# Mutating a minibinder against a probable Fe(2+)-trafficking protein

The target is the probable Fe(2+)-trafficking protein of Francisella tularensis subsp. holarctica.

Target sequence: MTKVFCKKYHQELDAIPFQPLPGELGKKIHNEISNKAWQAWLAHQTILINEYRLNLIEPKAKEFLKEEMYKFLFEGKEEKPEQFSEI

Starting binder sequence: NSKLSSKELKKELKKVIKKFRKTSNKVNKVVDKEGKLSKKDAKKRKKELLKMIRKLNRIEAKGPEMKKETSEMKNFVRDLLLEMEDFLENN

Modelled complex:
């Protein structure tokens, strides 16, 4: 099992088994974020989708989720759900 | 739910994992070089990824004890599916 030093949890943990997104952001996440942190993000993403009733086909919803993902993984703070009308 | 059935299900899961790695690598290489996929490529990858979802659902139905692994794998497949739909909408 490949290990990575996880920037969210500040310890060496199992890596994400696949690059999670295409492109440079996906490479950064794959190199710097553990699978544990990635799974935590996916759970948080589900909460955001349900709470804001996001339509995943819409570009605005995708952009919002990408920004929230970056904050969750690299900035260490939970996001307050004050931006809820992204229909 | 015999030992042979569980071993066979794990083998089938490994096949899906291999296929996903192949598809994911193809997408990543093209995006790294060109910044996007063509609509034709995105449609092809979408079909491959949907097929993987169906296989993972069948594995999970036959072996509920594998739900953690199949759910994690489905998450990766669905994430890449969303990226394919993004390429289709933005071209």
């Amino acid at each position: 099992m490949t290990k990575v030093f996880c920037k969210k949890y500040h310890q060496e943990l199992d890596a994400i088994p696949f690059q999670p997104l295409p492109g440079e952001l996906g490479k950064k996440i794959h190199n710097e974020i553990s699978n544990k942190a990635w799974q935590a993000w996916l759970a948080h993403q589900t909460i955001l989708i349900n709470e804001y009733r996001l339509n995943l086909i819409e570009p605005k919803a995708k952009e919002f989720l990408k920004e929230e993902m970056y904050k969750f993984l690299f900035e260490g703070k939970e996001e307050k759900p004050e931006q809820f009308s992204e229909i | 739910n015999s030992k042979l059935s569980s071993k066979e299900l794990k083998k089938e899961l490994k096949k899906v994992i291999k296929k996903f790695r192949k598809t994911s690598n193809k997408v990543n290489k093209v995006v790294d070089k060109e910044g996007k996929l063509s609509k034709k490529d995105a449609k092809k990858r979408k079909k491959e990824l949907l097929k993987m979802i169906r296989k993972l659902n069948r594995i999970e139905a036959k072996g509920p004890e594998m739900k953690k692994e199949t759910s994690e794998m489905k998450n990766f497949v669905r994430d890449l599916l969303l990226e394919m739909e993004d390429f289709l909408e933005n071209n």

Every structure and outcome here comes from prediction, and no affinity has been measured.

## Step 1: D32→R and N75→G

Changing binder residues D32 to arginine and N75 to glycine brings a large predicted loss against the starting design, which stays the parent. In the parent, D32 on helix 1 forms a salt bridge with target K27, and N75 on helix 3 rests against target L42.

The variant cannot be placed reliably on the target, so its contacts are unknown. Arginine would bring a positive charge up to a lysine, while glycine removes a side chain and tends to loosen a helix. Either could be responsible.

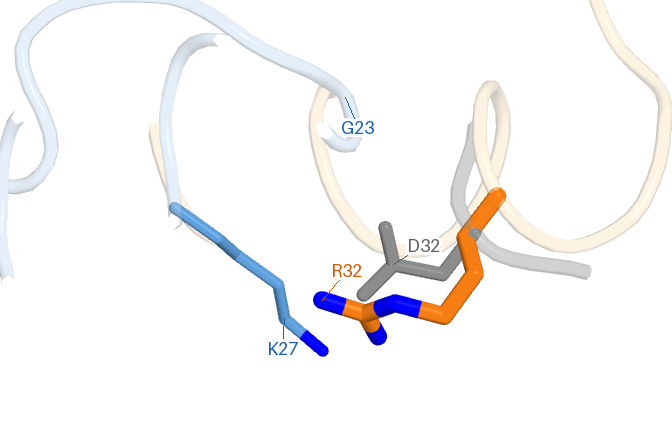
D32→R near target G23 and K27, with the old side chain in gray, the new one in orange and target residues in blue. The close-ups each come from a single predicted structure, whose polar contacts are dashed; a bond that most other predictions lack is treated as absent in the text.

## Step 2: F20→V and E72→Q

Together, F20→V and E72→Q come out behind in the prediction, and the parent is kept. Binder F20, on helix 1, lies against target F18, whereas E72, on helix 3, only grazes target Q39.

No dependable binding mode emerges for the variant. Valine may be too short to replace an aromatic ring beside F18, but the charge at position 72 disappears too, and the effects cannot be separated.

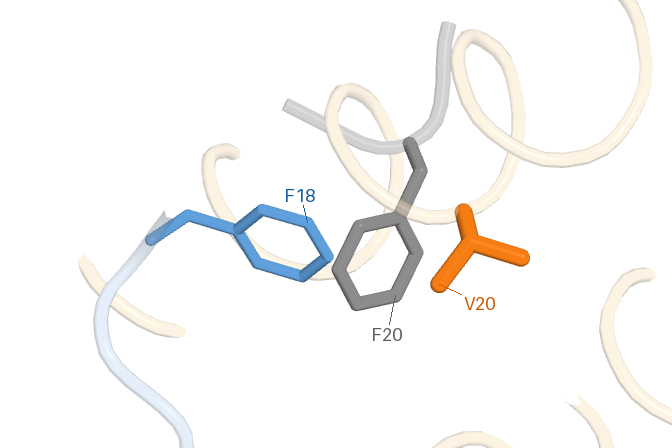
F20→V beside target F18.

## Step 3: S24→Q and L82→V

The combination of S24→Q and L82→V is predicted to be severely damaging and is dropped. The parent's S24, on helix 1, just brushes target Q19, and its L82, on helix 3, makes a hydrophobic contact with target L56.

The variant's placement is uncertain. Glutamine might crowd a spot where serine fits, or valine, shorter than leucine and less suited to a helix, might fall short of L56.

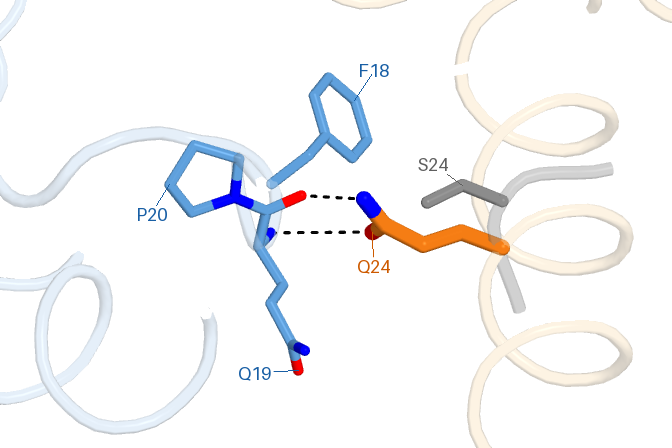
S24→Q near target F18, Q19 and P20.

## Step 4: D41→E

D41→E is predicted to be tolerated, with essentially no change, and the parent stays. This position is on binder helix 2, and neither side chain keeps up a contact with the target. Adding a methylene group away from the interface, with the charge preserved, probably goes unnoticed by the target.

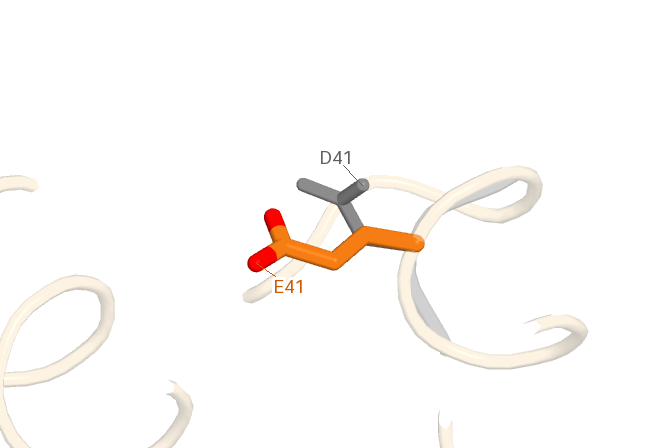
D41→E, with no target residue close enough to draw.

## Step 5: D32→N

On its own, D32→N gives a predicted loss and is set aside. Asparagine is about the size of aspartate but is neutral, so it cannot reproduce the salt bridge to target K27. The prediction no longer settles on a clear complex, which suggests that the charge here helps hold the binder in place.

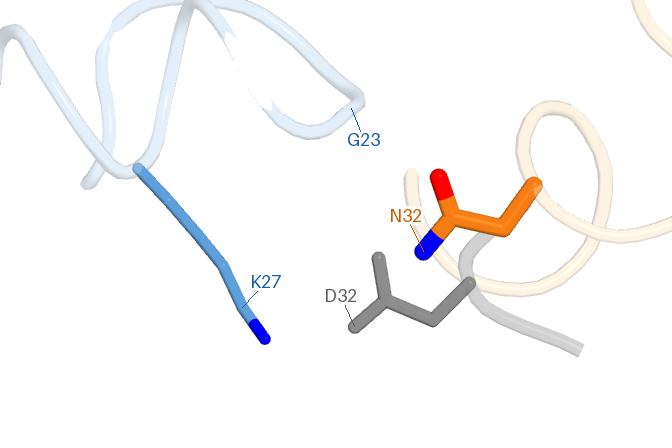
D32→N near target G23 and K27.

## Step 6: N28→D and E72→I

With N28→D and E72→I, the binder comes out far behind in the prediction, so neither is kept. Both original residues touch the target only lightly: N28, on helix 1, skims target Q19, L21 and P22, and E72 skims target Q39.

There is no trustworthy model of the new contacts. Aspartate would put a charge beside a largely nonpolar stretch of loop, and isoleucine would offer no hydrogen bond to a polar neighbor. The parent's faint contacts do little to explain a loss this large.

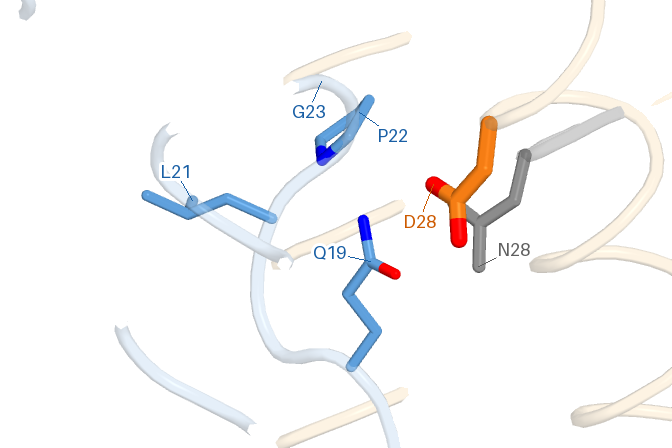
N28→D near target Q19, L21, P22 and G23.

## Step 7: D32→E and E72→A

A large predicted loss follows D32→E and E72→A, leaving the parent unchanged. Glutamate retains the charge that binder D32 presents to target K27 but carries it farther from the backbone. Alanine removes the acidic group near target Q39. The variant's position on the target is unresolved, and this pair alone cannot show which mutation matters.

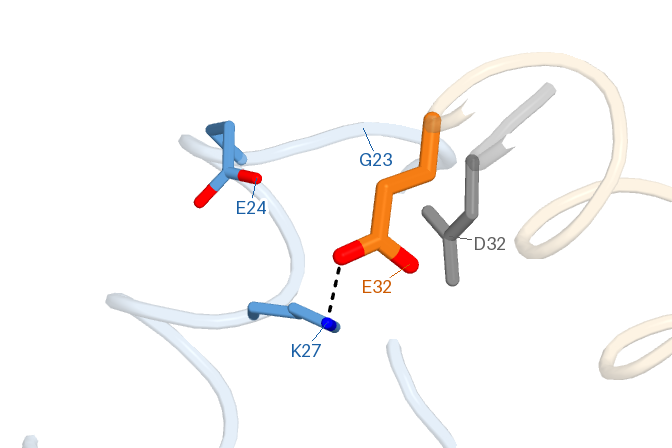
D32→E near target G23, E24 and K27.

## Step 8: F76→S and D86→E

Pairing F76→S with D86→E, both on helix 3, is predicted to be highly damaging, and the pair is discarded. Binder F76 nestles among target I16, P17, F18 and W38, while D86 forms a salt bridge with target K62.

No convincing complex is predicted. A small, polar serine would presumably leave that hydrophobic pocket unfilled, though the longer acid at position 86 may also contribute.

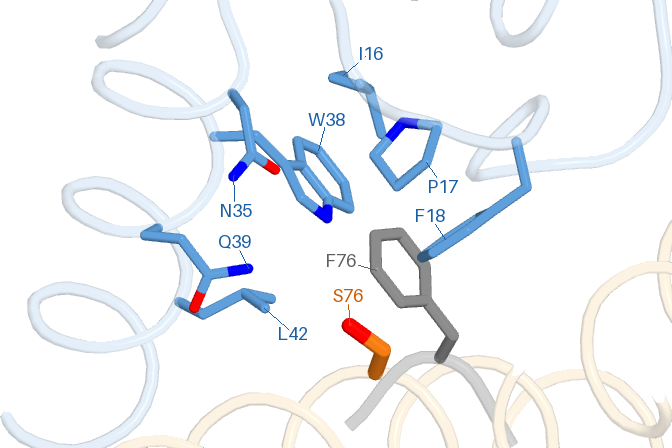
F76→S amid target I16, P17, F18, N35, W38, Q39 and L42.

## Step 9: D32→E

Tried alone, D32→E comes out far behind the parent in the prediction and is not adopted. The parent's salt bridge to target K27 gives way to a complex with no reliable arrangement.

This mutation is therefore enough for a loss like that in step 7, without any change at E72. Asparagine keeps the size and glutamate keeps the charge, yet both lose, so the site appears to need aspartate's charge and short reach together.

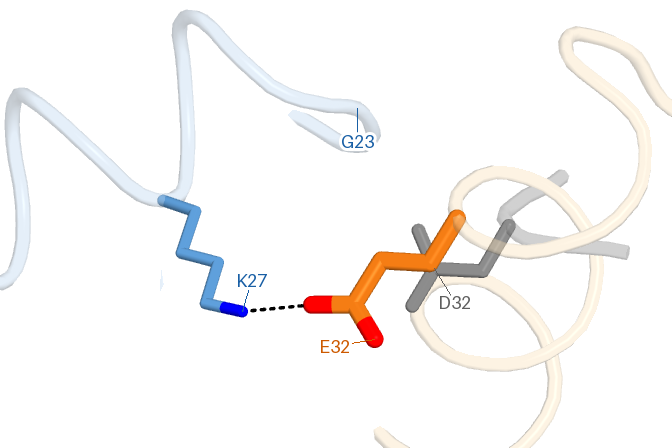
D32→E beside target G23 and K27.

## Step 10: S24→E and L82→F

S24→E with L82→F produces a large predicted loss, and the parent stands. A longer, charged side chain replaces the binder serine near target Q19, and a rigid ring replaces the leucine that meets target L56.

How the variant would sit is unclear. As in step 3, position 24 grows and position 82 changes shape, so crowding at the former or a poor fit at the latter could account for both results.

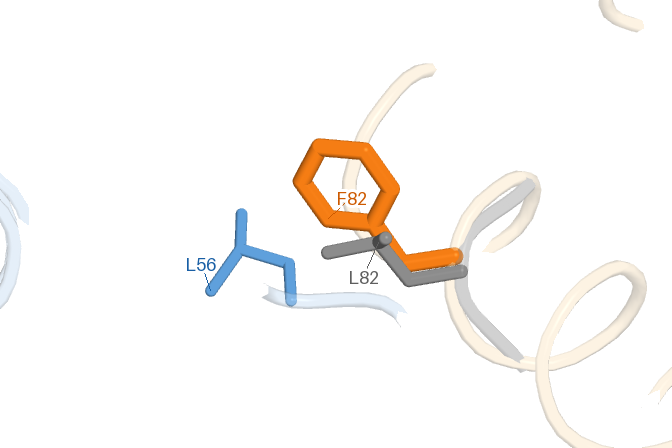
L82→F beside target L56, with the variant superimposed on the parent's pose.

## Step 11: D79→V

D79→V delivers a large predicted gain and becomes the new parent. The old aspartate, on binder helix 3, makes only glancing contact with target P20, W38 and L42. Valine sits snugly against W38 and L42, and binder N75 picks up a hydrogen bond to target Q39.

Burying a carboxylate beside tryptophan and leucine costs it favorable interactions with water. A compact hydrophobic side chain probably removes that penalty while covering the nonpolar surface.

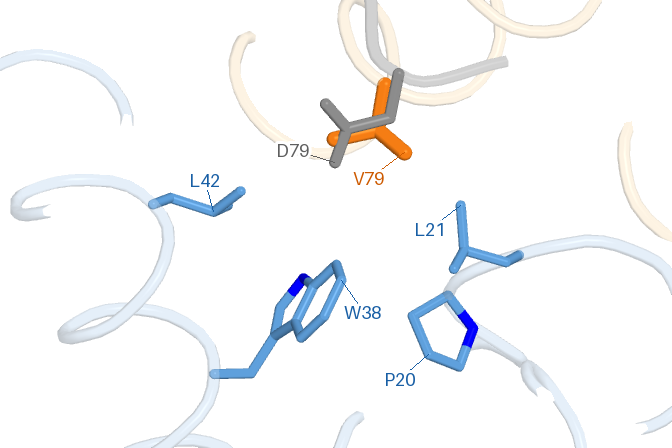
D79→V among target P20, L21, W38 and L42.

## Step 12: N57→D and N75→S

Added to the V79 parent, N57→D and N75→S are predicted to be advantageous, and both are carried forward. Position 57, on binder helix 2, has no lasting target contact before or after. At position 75, serine keeps the hydrogen bond to target Q39 but gives up asparagine's contact with target L42.

Elsewhere, binder E72 gains a hydrogen bond to target N35, and binder D86 now nestles against target K62. The smaller serine may let helix 3 settle more closely, but neither mutation is tested alone, so the credit belongs to the pair.

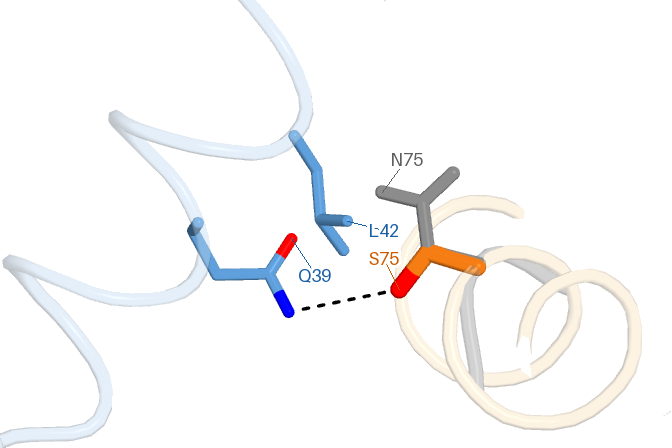
N75→S near target Q39 and L42.

## Step 13: E34→D

The prediction is about level for E34→D, so the parent from step 12 remains. Although it lies on helix 1 near D32, binder position 34 has no persistent contact with the target as either acid. That probably explains why side-chain length matters so much less here.

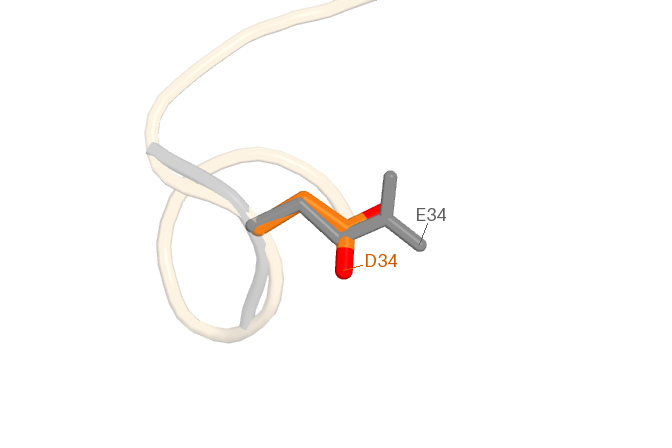
E34→D, with no target residue near enough to be shown.

## Step 14: R21→Y

R21→Y comes out behind in the prediction and is not retained. Binder R21, on helix 1, both leans on target F18 and hydrogen bonds to the backbone of target P17. Tyrosine preserves the F18 contact but loses the hydrogen bond. Arginine's long, flexible side chain seems able to cover the ring and reach the backbone at once, which the stiffer tyrosine does not.

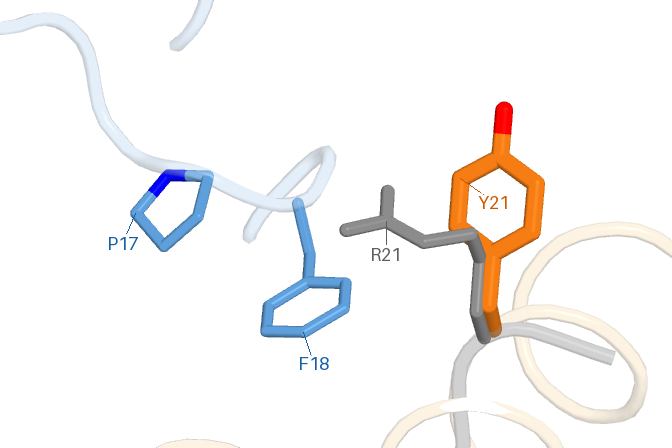
R21→Y beside target P17 and F18.

## Step 15: V30→I and V79→M

The double mutation V30→I and V79→M is predicted to be strongly damaging, and the parent is kept. Position 30, on binder helix 1, makes no sustained target contact with either residue. In this parent, V79 touches target L21, W38 and L42. Methionine keeps L21 and W38 but loses L42, and the hydrogen bond from binder S75 to target Q39 also disappears.

The longer methionine may push this part of helix 3 out of place, although an indirect effect of I30 cannot be excluded.

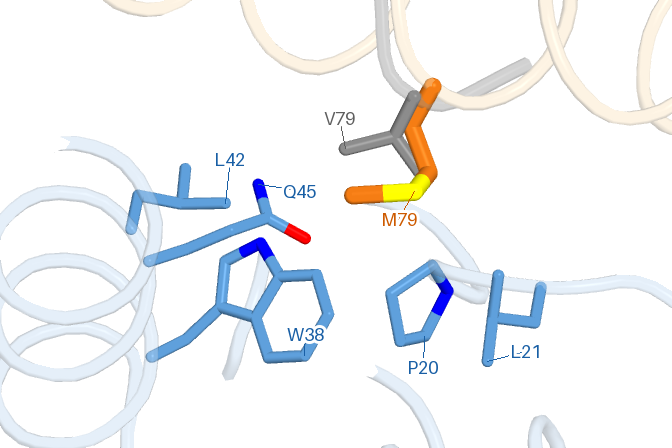
V79→M among target P20, L21, W38, L42 and Q45.

## Step 16: F76→L

F76→L causes a large predicted loss and is left out. The parent's phenylalanine spans target I16, P17, F18 and W38, whereas the leucine variant finds no well-defined place on the target. Leucine is hydrophobic but smaller and has no flat ring. Read alongside the serine variant in step 8, this suggests that the pocket needs aromatic size and shape.

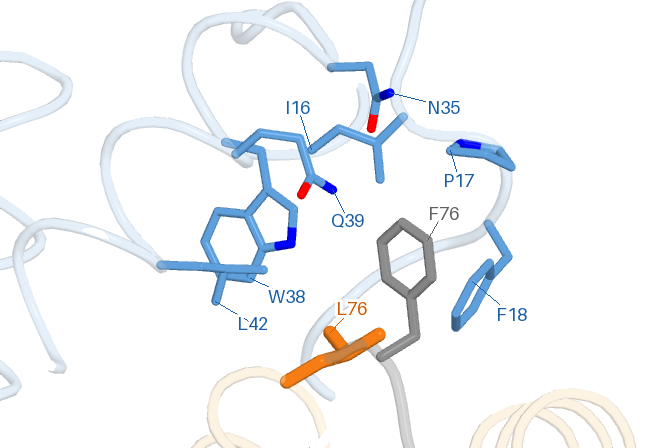
F76→L amid target I16, P17, F18, N35, W38, Q39 and L42.

## The resulting design

The best design is the parent from step 12, carrying N57→D, N75→S and D79→V. It comes out far ahead of the start in the prediction, with a confidently modelled interface.

Final binder sequence: NSKLSSKELKKELKKVIKKFRKTSNKVNKVVDKEGKLSKKDAKKRKKELLKMIRKLDRIEAKGPEMKKETSEMKSFVRVLLLEMEDFLENN

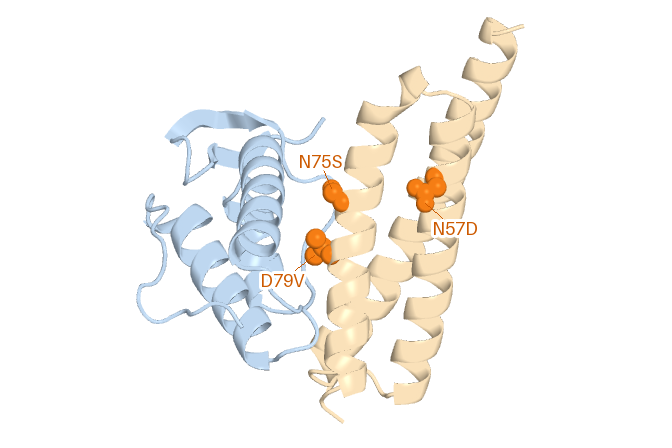
The final complex, with the target in pale blue, the binder in pale orange and the side chains that differ from the start as orange spheres.

## What this target wants from a binder

The predictions favor a closely fitted hydrophobic center on binder helix 3: an aromatic F76 against target I16, P17, F18 and W38, and a compact, nonpolar V79 against target L21, W38 and L42. Around it, binder I17, F20 and M73 meet target F18, binder V27, V31, L80 and E83 cover target P22, and binder L82 meets target L56. These surrounding positions are either untested or changed only in pairs.

At the edges, the predictions favor polar side chains with the proper reach. Binder D32 pairs with target K27, and binder R21 reaches the backbone of target P17. In the final model, binder S75 and E72 hydrogen bond to target Q39 and N35 respectively, while binder D86 and E89 form salt bridges with target K62.

The predictions argue against shrinking F76, leaving aspartate or probably placing a long side chain at position 79, trading R21 for tyrosine, and altering the charge or length of D32. Swapping one acid for the other is predicted to be tolerated at positions 34 and 41, away from the target, but at the interface even that small change can be costly.